Engineer: How does a small protein grip a helical surface where nonpolar side chains lie among charged ones that prefer water? That is the problem at this site on NAD-glutamate dehydrogenase.

The target sequence is: MTDDAPVTEQPDTRPLDELLDDIYHGQERISQADIYRRAVAAELPAELLTRIAALPQGEYAVDEAADLLGGTVA

The starting minibinder, of 81 residues, is: SSEVQKKAARIIKILEKNPEKREEAEKLYKELIEEFKRVIKEGKEEEALVLRSLLILIGELKGDAEDIEEVEKLFEKFLNQ

Predicted complex (target, then binder):
Amino acid sequence: MTDDAPVTEQPDTRPLDELLDDIYHGQERISQADIYRRAVAAELPAELLTRIAALPQGEYAVDEAADLLGGTVA
Amino acid sequence: SSEVQKKAARIIKILEKNPEKREEAEKLYKELIEEFKRVIKEGKEEEALVLRSLLILIGELKGDAEDIEEVEKLFEKFLNQ
Repeated sequence: MTDDAPVTEQPDTRPLDELLDDIYHGQERISQADIYRRAVAAELPAELLTRIAALPQGEYAVDEAADLLGGTVA
Repeated sequence: SSEVQKKAARIIKILEKNPEKREEAEKLYKELIEEFKRVIKEGKEEEALVLRSLLILIGELKGDAEDIEEVEKLFEKFLNQ
């Protein structure tokens, strides 16, 4: 059932969740630069792009990226 | 805005998949530079930060250090306002 109450007080993180789920398919760690490039190509909202741009350079596991960016781990 | 994001996404797609269309990517990049100058003049901090990040990313993908230097100079001017 998809009858969840909408959460209007928080940014919509579903595009981030979808992106992270897609890019970590078969990979354990992805660089900040690759996450950002893919997020821009996927046209994520500006607030999420700003969060990704602010991540320190380095590689991130999917749960680390989700935690830092406000997404949910699938 | 959504128009800025569409242009950035298009540039990345050209640079990655359609390098023969590089002139289109350069035109779009110049349009983003002009928008950056406009949002700086208007004091729109969030939009300026997003555009700076996009323009730096694209400048690195283009391999064009002069473009990156221009963006940093424009941003430094913004910080001094």

Analyst: Every structure and outcome here is computed, with nothing measured at the bench. In the starting model, the binder's first helix lays A9 and I12 against the target and pairs E16 with target R37. Its third helix contributes S53, L54, L57 and L61. Each mutant is built from the baseline, the best design so far, and compared with it.

Engineer: Is the binder improved by E16I+E66D?

Analyst: It appears not; predicted binding is far worse, with no reliable pose. Isoleucine cannot keep the salt bridge from binder E16 to target R37. That loss is the likelier cause, since binder E66, on the fourth helix, has no lasting target contact.

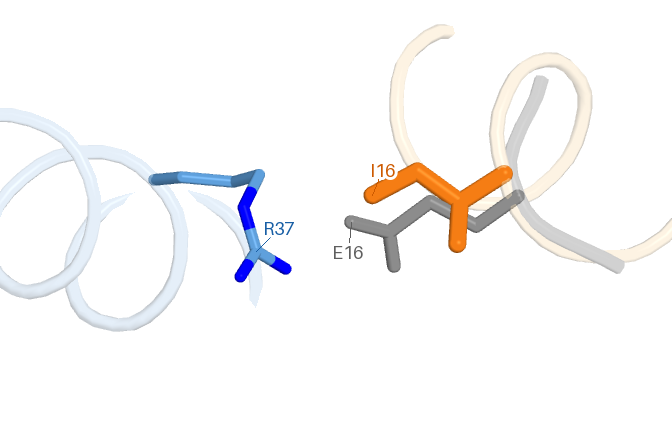
E16I near target R37, overlaid on the baseline pose, with the old side chain gray, the new one orange and the target blue. In every panel, a dashed line is a polar contact in that particular model; the discussion ignores those that don't recur across predictions.

Engineer: Does K6R+L57F reduce affinity for the target?

Analyst: Yes, predicted affinity falls sharply, and the binder's placement becomes uncertain. Binder K6 only grazes target E43, whereas L57 sits against target Y36, R37 and V40. A rigid ring may fit that spot poorly, though the two mutations aren't separated.

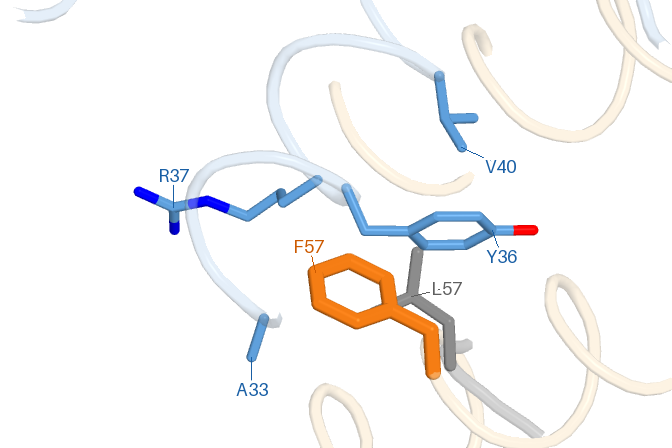
L57F among target A33, Y36, R37 and V40.

Engineer: Would E16K+S53N+L57T hurt how the binder sticks?

Analyst: Yes, it's predicted to hurt badly, leaving no convincing complex. Lysine puts a positive charge where glutamate pairs with target R37, threonine offers less nonpolar surface than leucine, and asparagine alters a contact with target Y36. The blame can't be divided among them.

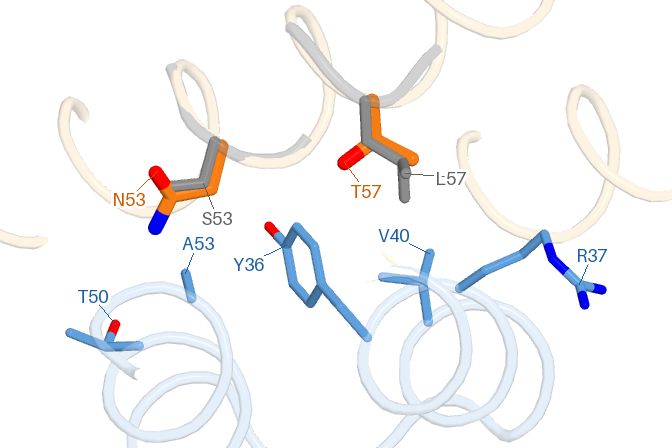
L57T and S53N on the baseline pose, with target Y36, R37, V40 and A53.

Engineer: Is the binder improved by I12W?

Analyst: It appears not; modelled binding is much worse, and no clear pose emerges. Binder I12 nestles against target R37, V40 and A41, where tryptophan's broad double ring probably lacks room.

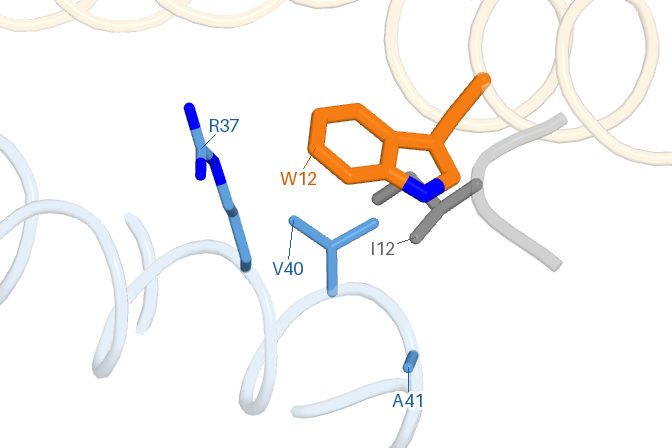
I12W beside target R37, V40 and A41.

Engineer: Does S53N alone reduce affinity?

Analyst: No, predicted affinity increases, and this becomes the baseline. Serine touches only target Y36, while asparagine keeps that contact and also reaches target A53. Its extra length seems to bridge the two, and its amide suits a partly wet surface.

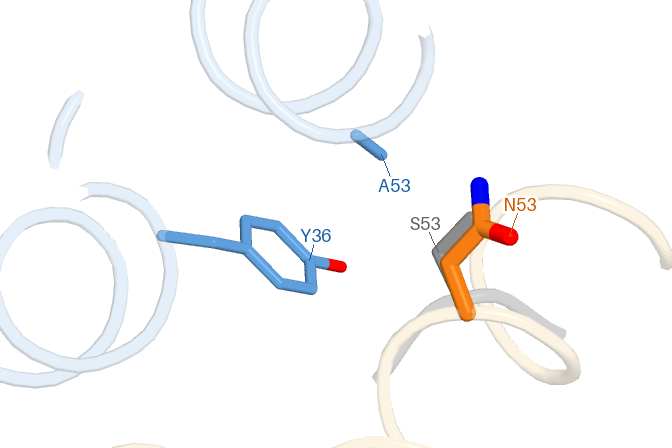
S53N with target Y36 and A53.

Engineer: Would N53L+L54F+L57A hurt binding?

Analyst: Yes, it should hurt greatly, and the model finds no dependable pose. In the baseline, these three binder residues together cover target Y36, R37, V40 and A53. The replacements are all nonpolar but differently shaped, so they may crowd one spot and hollow out another.

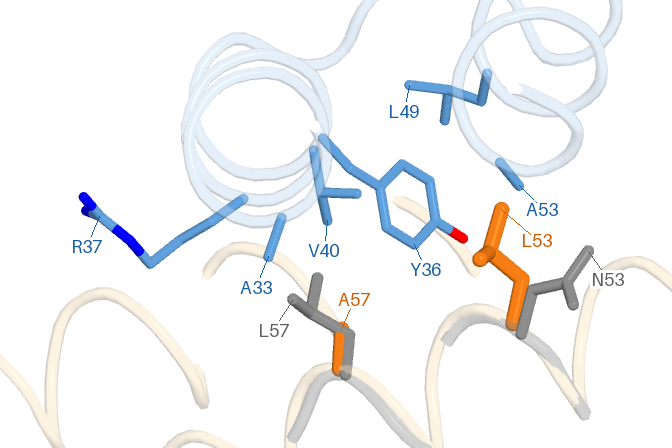
N53L and L57A on the baseline pose, with target Y36, R37, V40 and A53.

Engineer: Is the binder improved by N18E+L54I+L57I?

Analyst: It appears so in the prediction, and all three carry forward. Binder position 18, in a loop, makes no lasting contact either way. I54 only brushes target Y36, V40 and L49, where leucine rests firmly on V40, and I57 keeps target Y36 and R37 but loses V40. Elsewhere, binder V50 gains target A46, and binder Q5 trades target L49 for E43. These contacts don't clearly explain the gain.

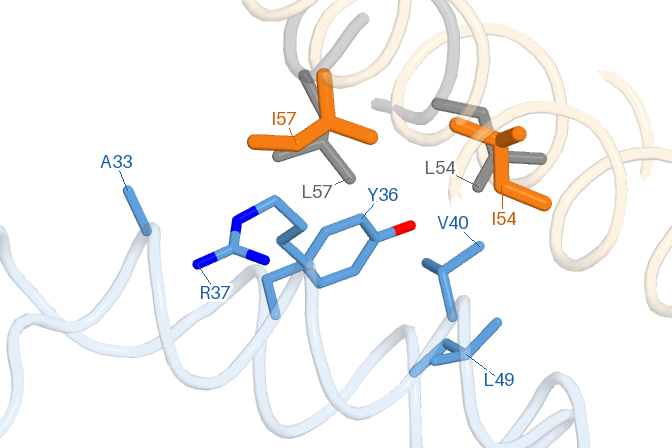
L57I and L54I with target A33, Y36, R37, V40 and L49.

Engineer: Does A8L+I12E+I54F reduce affinity?

Analyst: Yes, computed affinity drops steeply, with no settled pose. Binder A8 and I54 both lightly touch target V40, and both grow. Glutamate meanwhile brings a charge to I12's place against target V40 and A41. Burying it could be costly even with target R37 nearby, but crowding could also contribute.

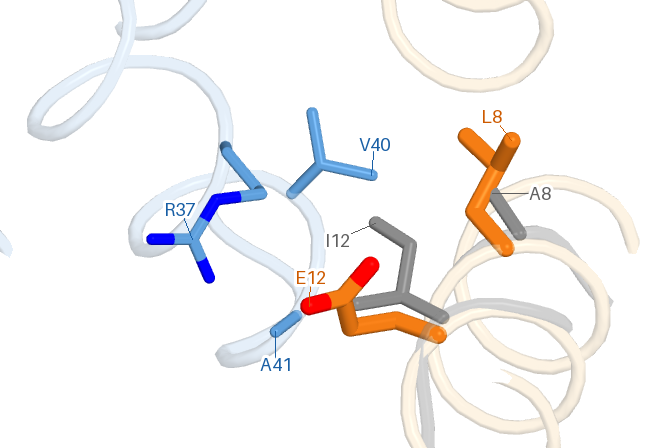
I12E and A8L on the baseline pose, with target R37, V40 and A41.

Engineer: Would N53W hurt how the binder sticks?

Analyst: Yes, it's predicted to hurt severely. Binder N53 leans on target Y36 in this baseline, and with tryptophan there is no trustworthy pose. An aromatic neighbor doesn't guarantee ring stacking, and the indole is probably too bulky here.

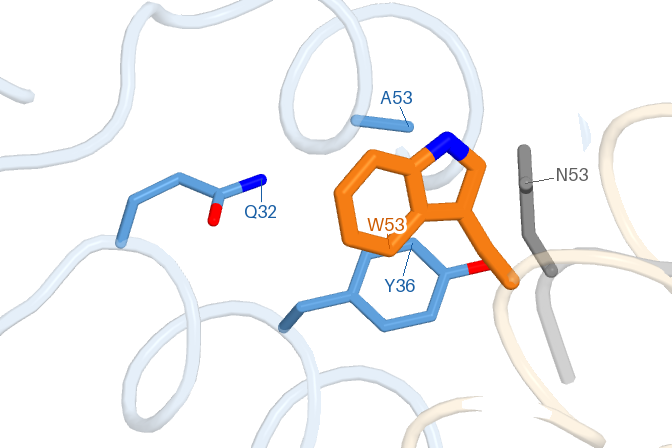
N53W with target Q32, Y36 and A53.

Engineer: Is the binder improved by I54L+I57W?

Analyst: It appears not; expected binding is far weaker, and the complex is unresolved. Position 54 merely regains the leucine of earlier baselines. Suspicion therefore falls on tryptophan, which replaces a compact side chain fitted against target Y36 and R37.

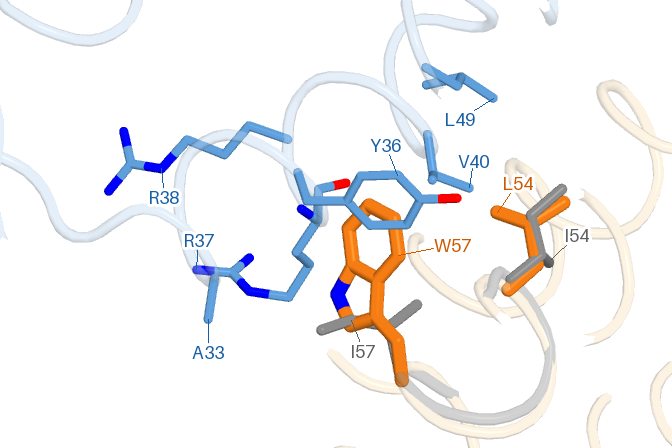
I57W and I54L on the baseline pose, with target A33, Y36, R37, V40 and L49.

Engineer: Does Q5E reduce affinity?

Analyst: Yes, predicted affinity decreases. Binder Q5 rests on target E43, whereas glutamate only skims V40 and the stretch from E43 to A46. The two side chains are nearly the same size, which points to repulsion from E43 or the cost of shielding a charge from water.

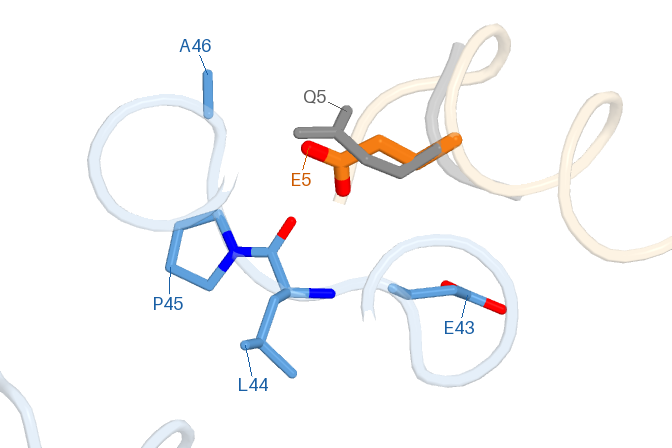
Q5E near target E43, L44, P45 and A46.

Engineer: Would A9K hurt binding?

Analyst: Yes, it's predicted to hurt a great deal. Binder A9 lies against target A41 and E43, so a salt bridge might seem possible, yet no credible pose forms. Perhaps lysine's charge ends up confined where it cannot reach a partner.

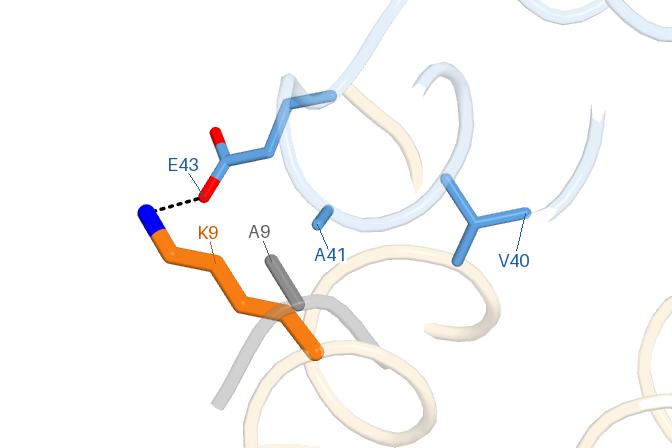
A9K near target V40, A41 and E43.

Engineer: Is the binder improved by A9M+I12M?

Analyst: It appears so; predicted binding strengthens, making this the baseline. The pose shifts: position 9 moves from target A41 and E43 to V40, E43 and L49, while position 12 exchanges target A41 for Y36, keeping R37 and V40. Binder Q5 leaves target E43, hydrogen-bonds to Y36 and lies against A46 and L49. Binder E16 loses its salt bridge, and V50 its contact with target A46. Flexible, uncharged methionines may let the helix settle onto more nonpolar surface, though neither can be credited alone.

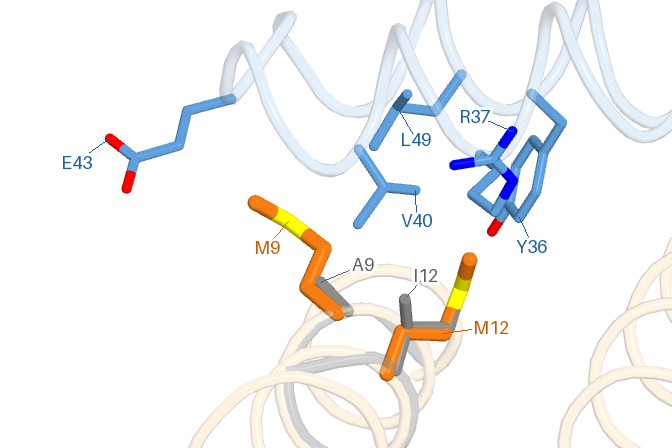
I12M and A9M, with the old binder laid onto the new pose, beside target Y36, R37, V40, E43 and L49.

Engineer: Does N53H reduce affinity?

Analyst: No, predicted affinity seems steady, so the baseline keeps asparagine. In the shifted pose, binder N53 hydrogen-bonds to the backbone of target A53 and L55. Histidine preserves those bonds, which may explain the tie, and its added contact with target Q57 brings no evident benefit.

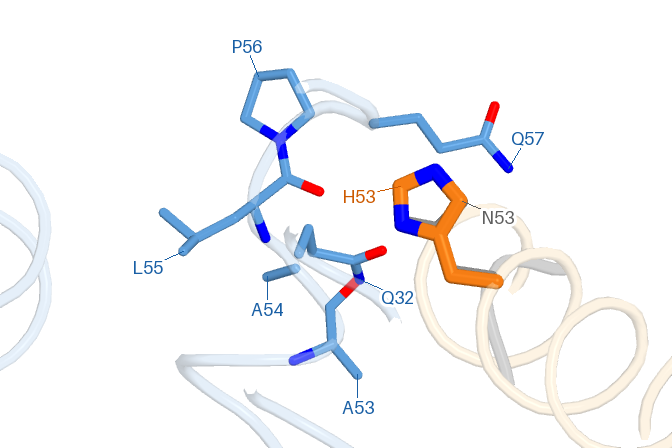
N53H with target A53, L55 and Q57.

Engineer: Would M12L+N53L hurt how the binder sticks?

Analyst: Yes, it's expected to hurt badly. Binder L12 keeps target V40 but loses Y36 and R37. Binder L53 touches target Q32 and A53, but its side chain cannot make asparagine's bonds to the backbone. Binder M9 also loses target E43, and I54 loses target A53. Shorter reach and missing hydrogen bonds may both matter.

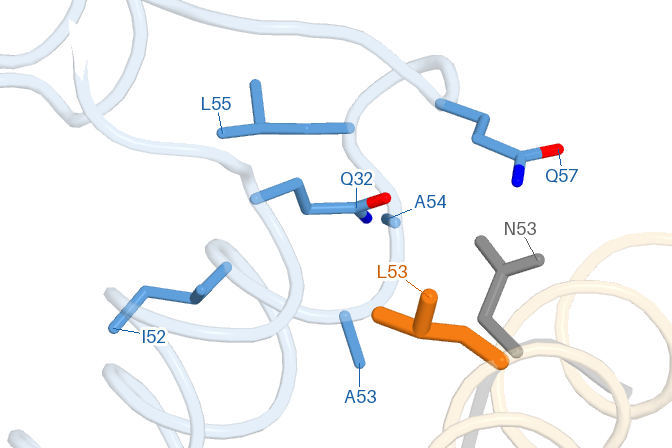
N53L with target Q32, A53, L55 and Q57.

Engineer: Is the binder improved by Q5L+M9A+I57L?

Analyst: It appears not; modelled binding is far poorer, without a reliable pose. Leucine cannot reproduce binder Q5's hydrogen bonds to target Y36 and T50, and alanine lacks M9's reach across target V40, E43 and L49. The swap at 57, against target A33 and Y36, looks milder, but its effect isn't isolated.

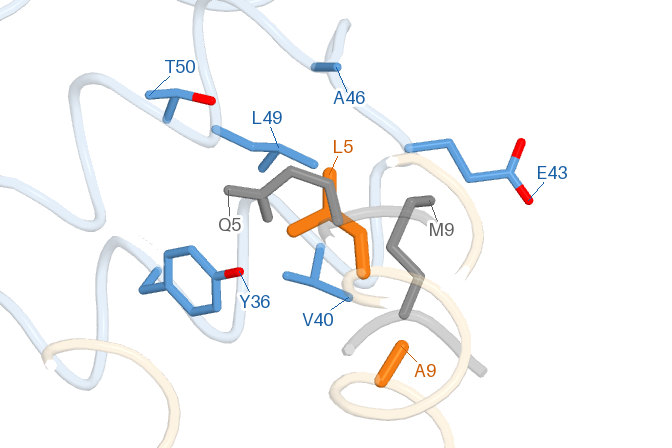
Q5L and M9A with target Y36, V40, E43, L49 and T50.

Engineer: Which design comes out best overall?

Analyst: The one carrying A9M+I12M+N18E+S53N+L54I+L57I. It is predicted to bind far better than the start, with a confidently modelled interface.

Its sequence is: SSEVQKKAMRIMKILEKEPEKREEAEKLYKELIEEFKRVIKEGKEEEALVLRNILIIIGELKGDAEDIEEVEKLFEKFLNQ

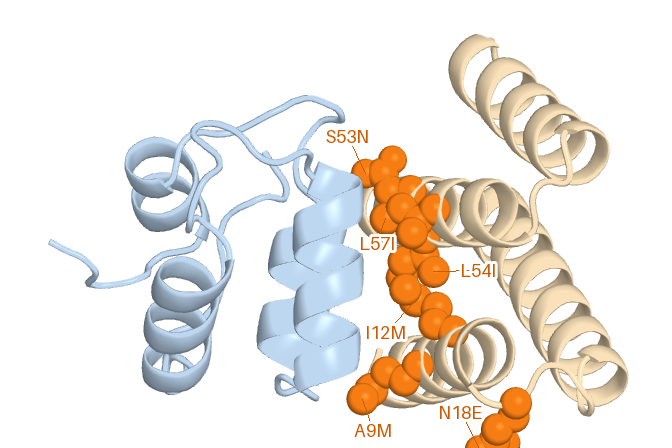
The whole final complex, with the target pale blue, the binder pale orange and side chains that differ from the start as orange spheres.

Engineer: What does this target want from a binder?

Analyst: The predictions favor nonpolar cover over target Y36, R37, V40 and L49, bordered by hydrogen bonds. On the binder's first helix, that means flexible methionines at 9 and 12, and a neutral glutamine at 5 bonding to target Y36 and T50. On the third, they favor asparagine or histidine at 53 to engage the target backbone, and medium aliphatic side chains such as isoleucine at 54 and 57. Binder V50 against target T50 and A54, R52 bonded to target Q57, and L61 against target R37 complete the interface, though none is varied here.

They disfavor tryptophan at 12 or 53, glutamate at 5 and lysine at 9. Aromatic rings at 54 or 57, small residues at 57 and leucine at 53 also look risky, although that evidence comes only from combined mutations.